# Mutating a nanobody against ArsD

The target is the arsenical resistance operon trans-acting repressor ArsD from Spirochaetaceae.

Target sequence: MNAEQVVRIFVPPTGECAGDNTWEKAARGIEERLRRRTGIKVRFETIYLFSPEFFAHPEVAQLIQSGQKPPIIMVNNRIIQAGGKLRERTIREALEG

Starting nanobody, numbered sequentially along the chain: QVQLQESGGGLVQAGDSLRLSCAASGRTFSLEVMGWFRQAPGKEREFVAGIYVTYNYTHYADFVKGRFTISRDNVKNTVYLQMNSLKPEDTAVYYCAANSVLTGGWRASNFDYWGQGTQVTVSS

Predicted structure:
Amino acid sequence: MNAEQVVRIFVPPTGECAGDNTWEKAARGIEERLRRRTGIKVRFETIYLFSPEFFAHPEVAQLIQSGQKPPIIMVNNRIIQAGGKLRERTIREALEG
Amino acid sequence: QVQLQESGGGLVQAGDSLRLSCAASGRTFSLEVMGWFRQAPGKEREFVAGIYVTYNYTHYADFVKGRFTISRDNVKNTVYLQMNSLKPEDTAVYYCAANSVLTGGWRASNFDYWGQGTQVTVSS
């Protein structure tokens, strides 16, 4: 059974308006390219720090509390990256195993 | 209840620095977020910089572009805004704000506690 994989990208809080987040735009671009190029069944979620969704992930909250900078990237339930840039290759490799 | 008191405002020339302070008193142990907003005449209050207390996480409005730095003295429950390279467009009343509940956004309507404001005027 090929269950849909989930990529969660935890990004800095928004300022005035949702949707202005440059990280969210970058994540959507990666999602589109991965689906097109690889055929992997994957869904991306962009989660803002300190949103209700963020608090559903205490392991991420603990990293932020310890001083780790965003982004935090989680594939399925495994954190694969903390800090740095969003890179398609890093996410693709984590999805492929 | 929480009371906030700003200080450090004044009249300066473009390029100068100022350091604003915001002292919190009262039931400060419950505060989760503290920060700064500003309001120029005829404009809405806008977010400047903030800190998530428990997470020691700082966030800045895009217009700050590294010129301002927020910091906090945990012992004194005081938040500072170091403002460098000031420009005439930074002229505004600067307000300290705080809340006891975390929110996902930095909108003025999300904050329950406000200081009275301190005027910053930057002449050309």

All structures and binding changes here are computed predictions, not laboratory observations.

## 1. What does Y55L do?

The nanobody's Y55, in CDR2, rests against target F50, F54, F55, A61, I64 and Q65.

Result: The mutant is expected to be a weaker binder, so the starting design remains the parent, the best so far. No reliable pose emerges. Leucine may cover this largely hydrophobic patch less well than a ring.

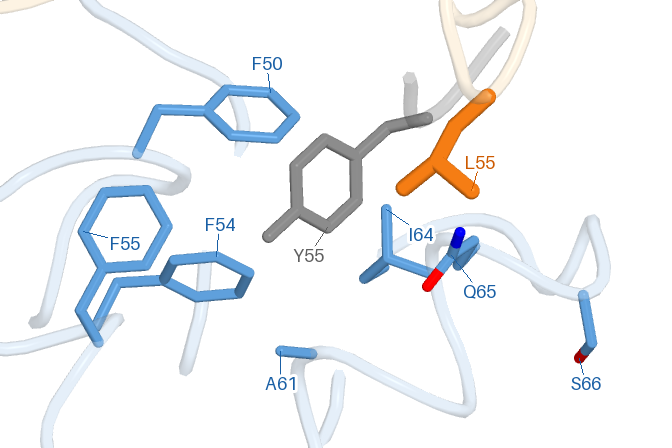
Y55L overlaid on the parent's pose near target F50, F54 and F55, with the old side chain gray, the new orange and target residues blue. The close-ups each come from a single predicted structure, whose polar contacts are dashed; a bond that most other predictions lack is treated as absent in the text.

## 2. How does G105Y fare?

G105, in CDR3, only grazes target T14 and G15.

Result: The mutation is predicted to stabilize the complex and joins the parent. Y105 meets target T14 and Y48, and neighboring G104 and W106 gain backbone hydrogen bonds to T14, although Y55 loses target A61. Replacing flexible glycine may steady the loop.

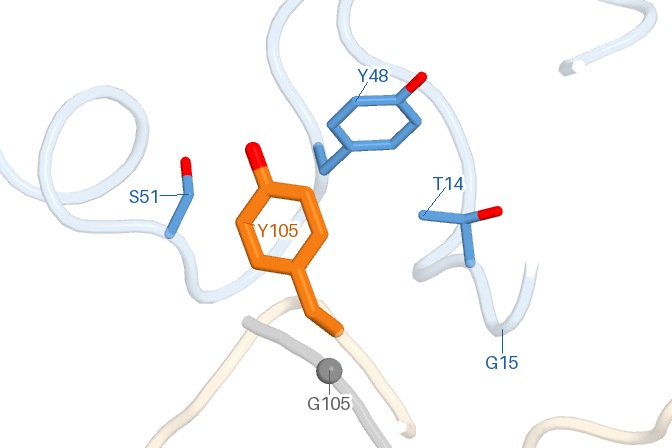
G105Y beside target T14, G15 and Y48.

## 3. What about Y52F, T54K, T103S and Y105V?

In CDR2, Y52 contacts target P13 and F50, and T54 brushes Q65. In CDR3, T103 skims target L49 and F50, and Y105 meets T14 and Y48.

Result: The set is predicted to be harmful and is dropped. F52 trades target P13 for F55, H59 also leaves P13, and V105 has no lasting contact. Uncovering P13 may contribute, but no mutation is isolated.

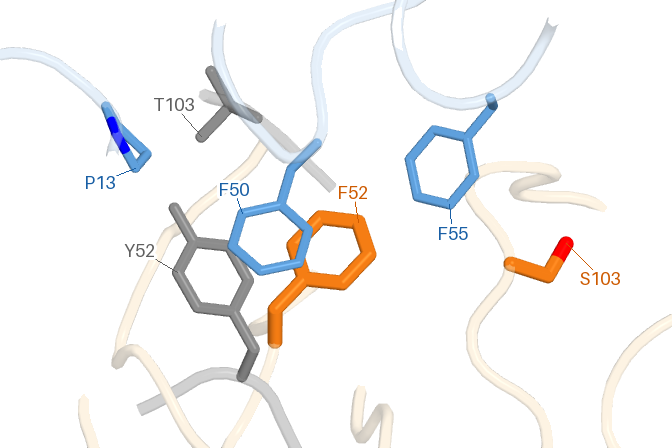
Y52F and T103S near target P13, F50 and F55.

## 4. What happens with L102F?

L102, in CDR3, leans on target F55.

Result: A much weaker binder is expected, and leucine stays. The mutant has no dependable pose, perhaps because the larger ring crowds this spot.

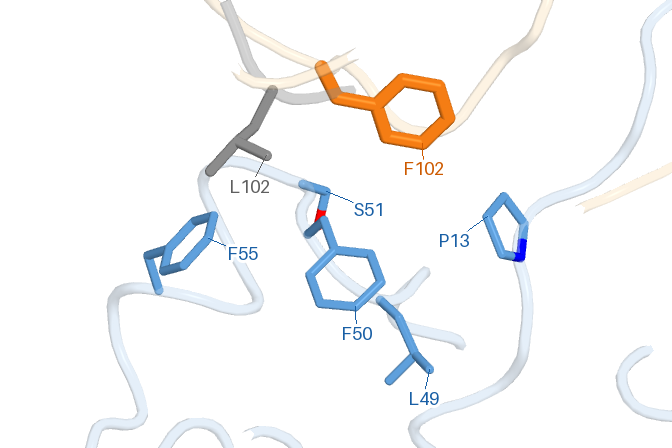
L102F near target F50, S51 and F55.

## 5. And L102R?

The same leucine, against target F55, now becomes long and positively charged.

Result: This is predicted to destabilize the complex and is rejected. R102 still touches target F55, and Y55 regains target A61, so the contacts don't explain the loss. Charge may suit this nonpolar surface poorly.

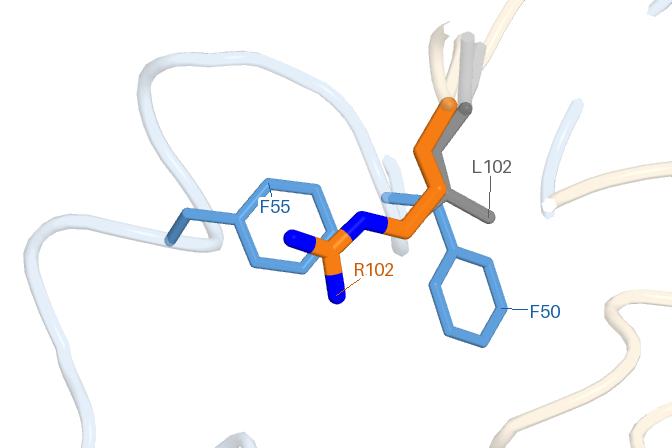
L102R beside target F50 and F55.

## 6. What do H59R, G104H, W106Q and R107M do?

H59, in CDR2, touches target P13 and hydrogen-bonds to its backbone. G104 makes backbone hydrogen bonds with target T14 and F50, and W106 with T14. R107 bonds to the target's E16 backbone.

Result: The mutant is expected to be a weaker binder and is discarded. It docks differently, with H104 against target F55 and the other three lacking steady contacts. The lost hydrogen bonds are a plausible cause.

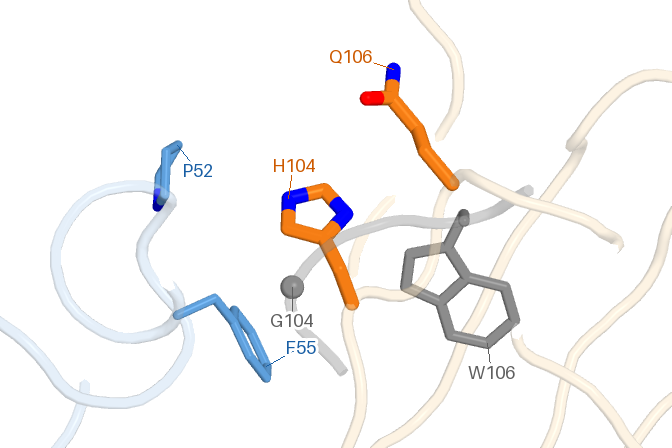
G104H and W106Q near target P52 and F55, with the parent overlaid on the new pose.

## 7. What follows from Y105S?

Y105 lies against target T14 and Y48, and serine removes its ring.

Result: The swap is predicted to be harmless but no gain, so tyrosine stays. S105 only grazes target T14. This suggests that G105Y's benefit comes more from replacing glycine than from adding a ring.

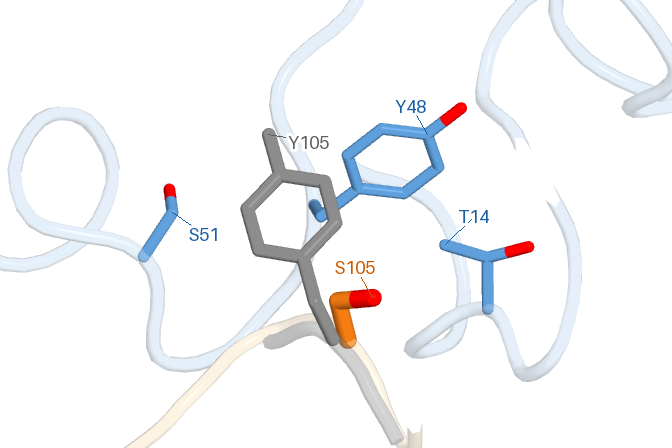
Y105S beside target T14 and Y48.

## 8. How do V33L, Y55F, N99G and Y105G fare?

V33 (CDR1) and N99 (CDR3) make no regular target contact. Y55 covers target F50, F54, F55 and Q65, while Y105 meets T14 and Y48.

Result: The combination is predicted to be very harmful and is dropped. No trustworthy pose appears. Two new glycines might loosen CDR3, though blame cannot be assigned.

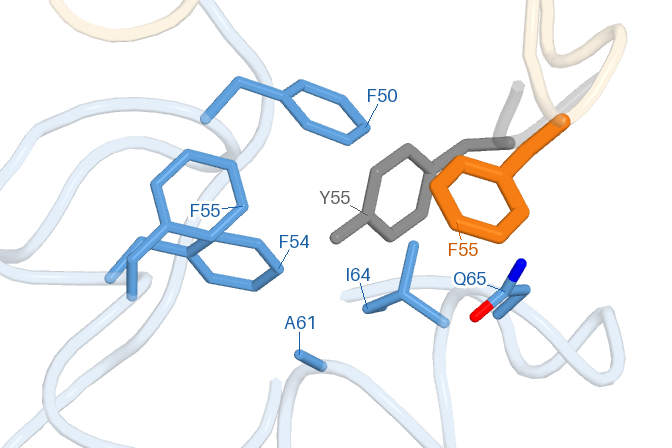
Y55F overlaid on the parent's pose near target F50, F54 and F55.

## 9. What about Y57W, T103S, G104K and Y105W?

Y57, in CDR2, nestles among target P13, L49, F50, I64 and P70. T103 brushes target L49 and F50, G104 bonds to the T14 and F50 backbone, and Y105 meets T14 and Y48.

Result: These mutations are predicted to destabilize the complex severely, and none is kept. Docking becomes uncertain, possibly because three residues grow at a close-fitting interface.

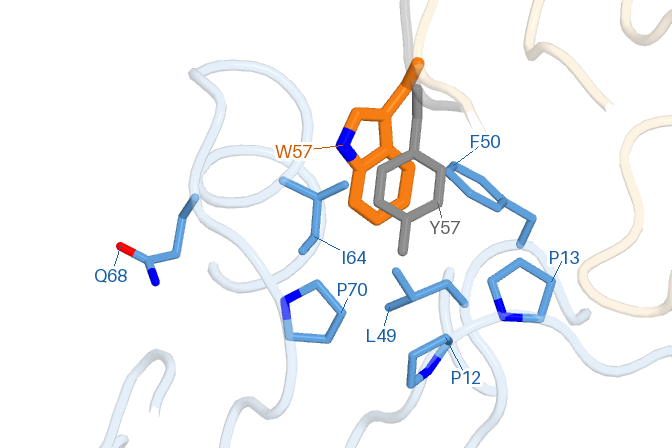
Y57W overlaid on the parent's pose near target P13, L49 and P70.

## 10. What comes of T54I, Y55F, Y57F and N110S?

T54 grazes target Q65, Y55 and Y57 flank target F50, and N110, in CDR3, has no steady contact.

Result: The mutant is expected to be a far weaker binder, leaving the parent unchanged. Its pose is unreliable. Both tyrosines lose their hydroxyls, but this mutant cannot show whether either matters.

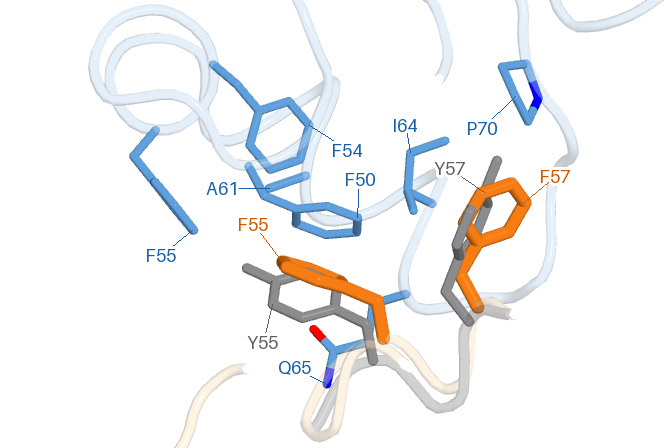
Y55F and Y57F near target F50, I64 and P70.

## 11. What does Y57F do alone?

Only the hydroxyl is removed from the ring touching target P13, L49, F50, I64 and P70.

Result: This is predicted to be very harmful, so Y57 stays. No convincing pose remains. The hydroxyl appears important, though the parent's contacts don't reveal why, and its loss could account for the previous mutant too.

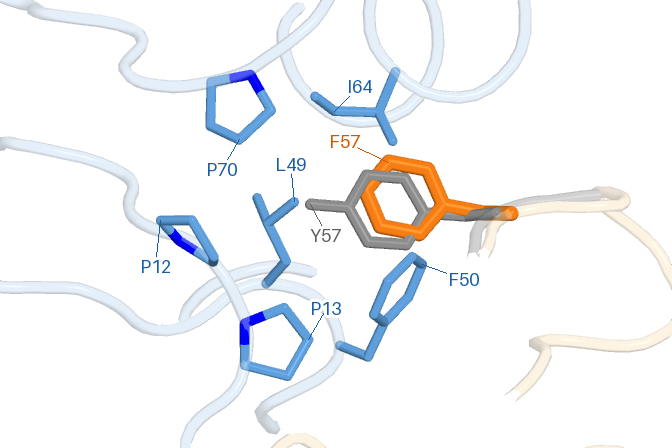
Y57F overlaid on the parent's pose near target P13, L49 and P70.

## 12. How does L102P fare?

The leucine against target F55 becomes proline, which restricts the backbone.

Result: A stronger binder is expected, and this mutant becomes the parent. P102 keeps the contact, and Y55 regains target A61. L102R restores that contact too, so proline's compact, rigid, nonpolar ring is the likelier explanation.

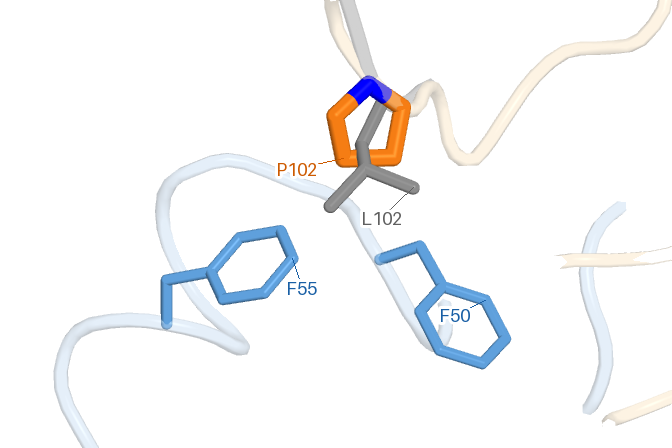
L102P beside target F50 and F55.

## 13. What about T54I, Y55G, Y105R and R107K?

T54 brushes target Q65, and Y55 fills the patch around target F54. Y105 meets target T14 and Y48, while R107 skims G15 through A18.

Result: The set is predicted to destabilize the complex greatly and is discarded. No reliable pose is found. Stripping the side chain from position 55 is a likely contributor.

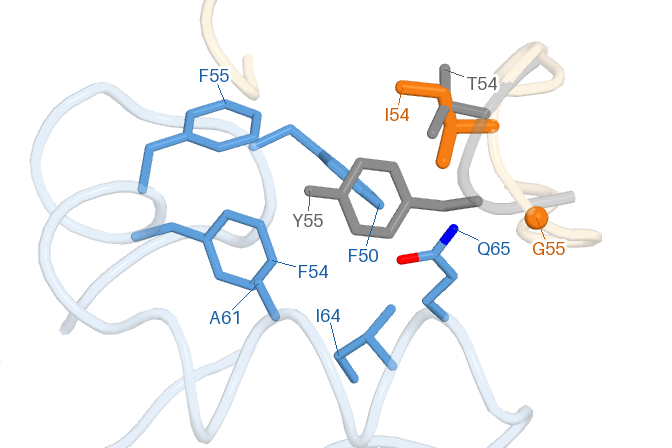
Y55G and T54I overlaid on the parent's pose near target F54, I64 and Q65.

## 14. What happens with Y55H, Y57N, H59N and G104K?

Y55 and Y57 surround target F50, H59 holds target P13, and G104 bonds to the target's T14 backbone.

Result: A far weaker binder is expected, and the parent stands. The pose is uncertain. Smaller, more polar residues probably match the hydrophobic surface poorly, and lysine may not fit at 104.

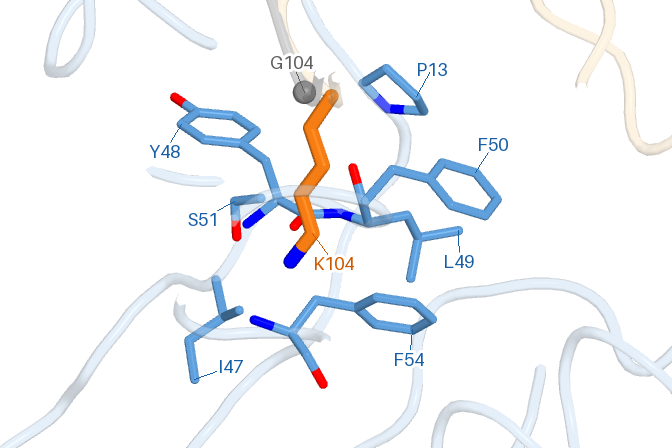
G104K overlaid on the parent's pose near target Y48, L49 and F50.

## 15. What does T103I do?

T103 lightly touches target L49 and F50.

Result: The mutation is predicted to be harmful, so threonine stays. I103 touches the same pair just as lightly, and P102 gains target F50. These contacts leave the loss unexplained.

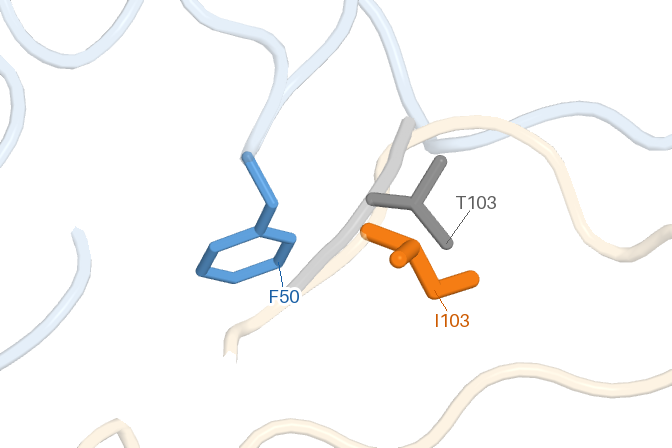
T103I beside target F50.

## 16. And H59L?

H59 rests on target P13 and hydrogen-bonds to its backbone.

Result: The change is predicted to be harmless, without improving on the parent, and is not adopted. L59 keeps the packing but loses the hydrogen bond, suggesting that nonpolar contact suffices.

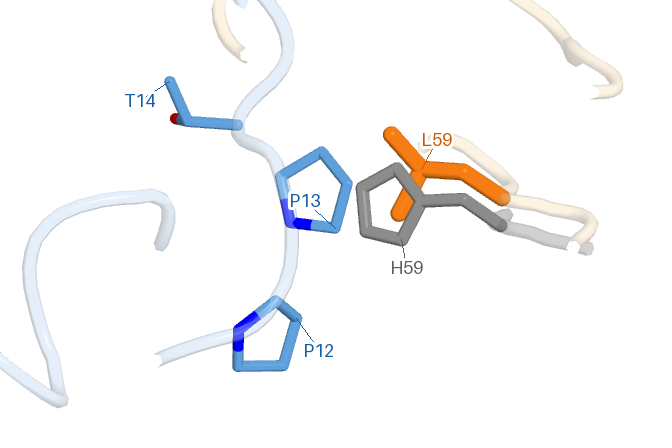
H59L beside target P12, P13 and T14.

## 17. How do V33T, Y55F, H59L and N99T fare?

V33 and N99 have no lasting target contacts. Y55 covers the patch around target F54, and H59 holds target P13.

Result: Together they are predicted to be helpful, and all four enter the parent. F55 keeps tyrosine's contacts, L59 stays on target P13, and T103 gains a backbone hydrogen bond to target F50. T33 and T99 still make no steady contact, but might shape the loops. No single mutation can take credit.

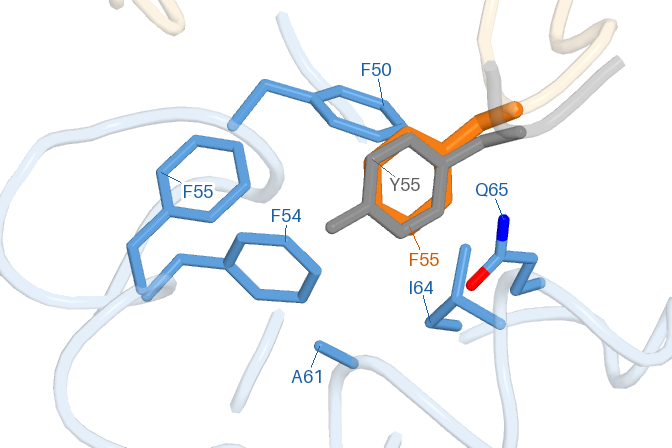
Y55F near target F50, F54, F55 and I64.

## 18. What about F55V, Y57N, L59Y and T103S?

The nanobody's F55 covers the patch around target F54. Y57 touches target P13, L49 and F50, L59 meets P13, and T103 bonds to the F50 backbone.

Result: The mutant is expected to be a much weaker binder and is dropped. It lacks a credible pose, plausibly because the rings at 55 and 57 are gone.

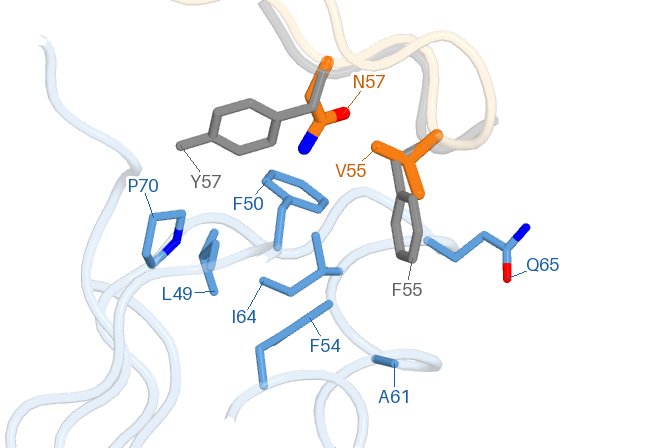
F55V and Y57N overlaid on the parent's pose near target L49, F50 and F54.

## 19. What does Y57H do?

Histidine offers a smaller, polar ring where Y57 meets target P13, L49 and F50.

Result: This is predicted to destabilize the complex sharply, so tyrosine stays. H57 keeps target P13 and F50 but loses L49, and the nanobody's F55 loses target A61. As with Y57F, tyrosine's full reach and hydroxyl may be what counts.

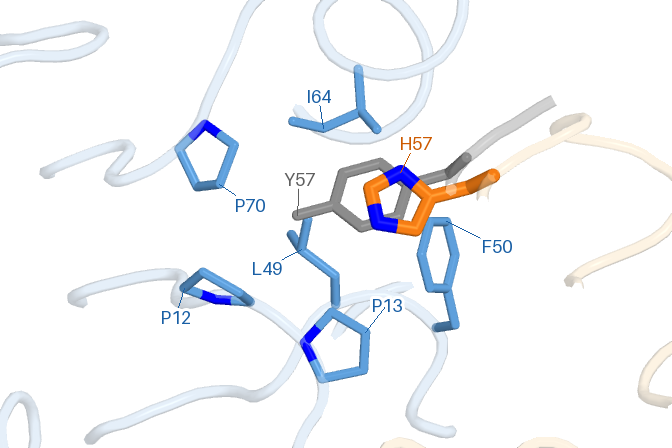
Y57H near target P13, L49 and F50.

## What does this target want?

The best design is mutant 17, carrying V33T, Y55F, H59L, N99T, L102P and G105Y. It has a confidently modelled interface and is expected to bind far more strongly than the start.

Final sequence: QVQLQESGGGLVQAGDSLRLSCAASGRTFSLETMGWFRQAPGKEREFVAGIYVTFNYTLYADFVKGRFTISRDNVKNTVYLQMNSLKPEDTAVYYCAATSVPTGYWRASNFDYWGQGTQVTVSS

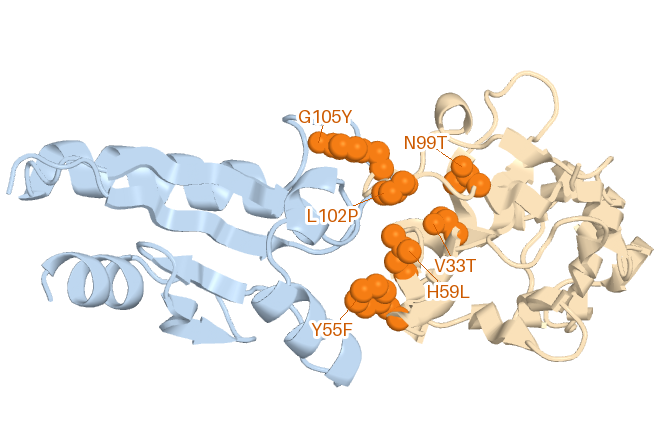
The final complex, with the target pale blue, the nanobody pale orange and mutated side chains as orange spheres.

In CDR2, the predictions favor phenylalanine or tyrosine at 55, covering target F50, F54, F55, A61, I64 and Q65, and specifically tyrosine at 57, against target P13, L49 and F50. Y52 also covers target P13 and F50, and either leucine or histidine at 59 serves against P13.

In CDR3, they favor compact proline at 102 against target F55, then T103, G104 and W106 making backbone hydrogen bonds to target F50 and T14. Tyrosine at 105 reaches target T14, A18 and Y48, though serine does about as well when tried.

They disfavor leucine at 55, phenylalanine or histidine at 57, phenylalanine or arginine at 102, isoleucine at 103 and glycine at 105. Every mutant replacing G104 is also predicted to bind more weakly, though always alongside other mutations.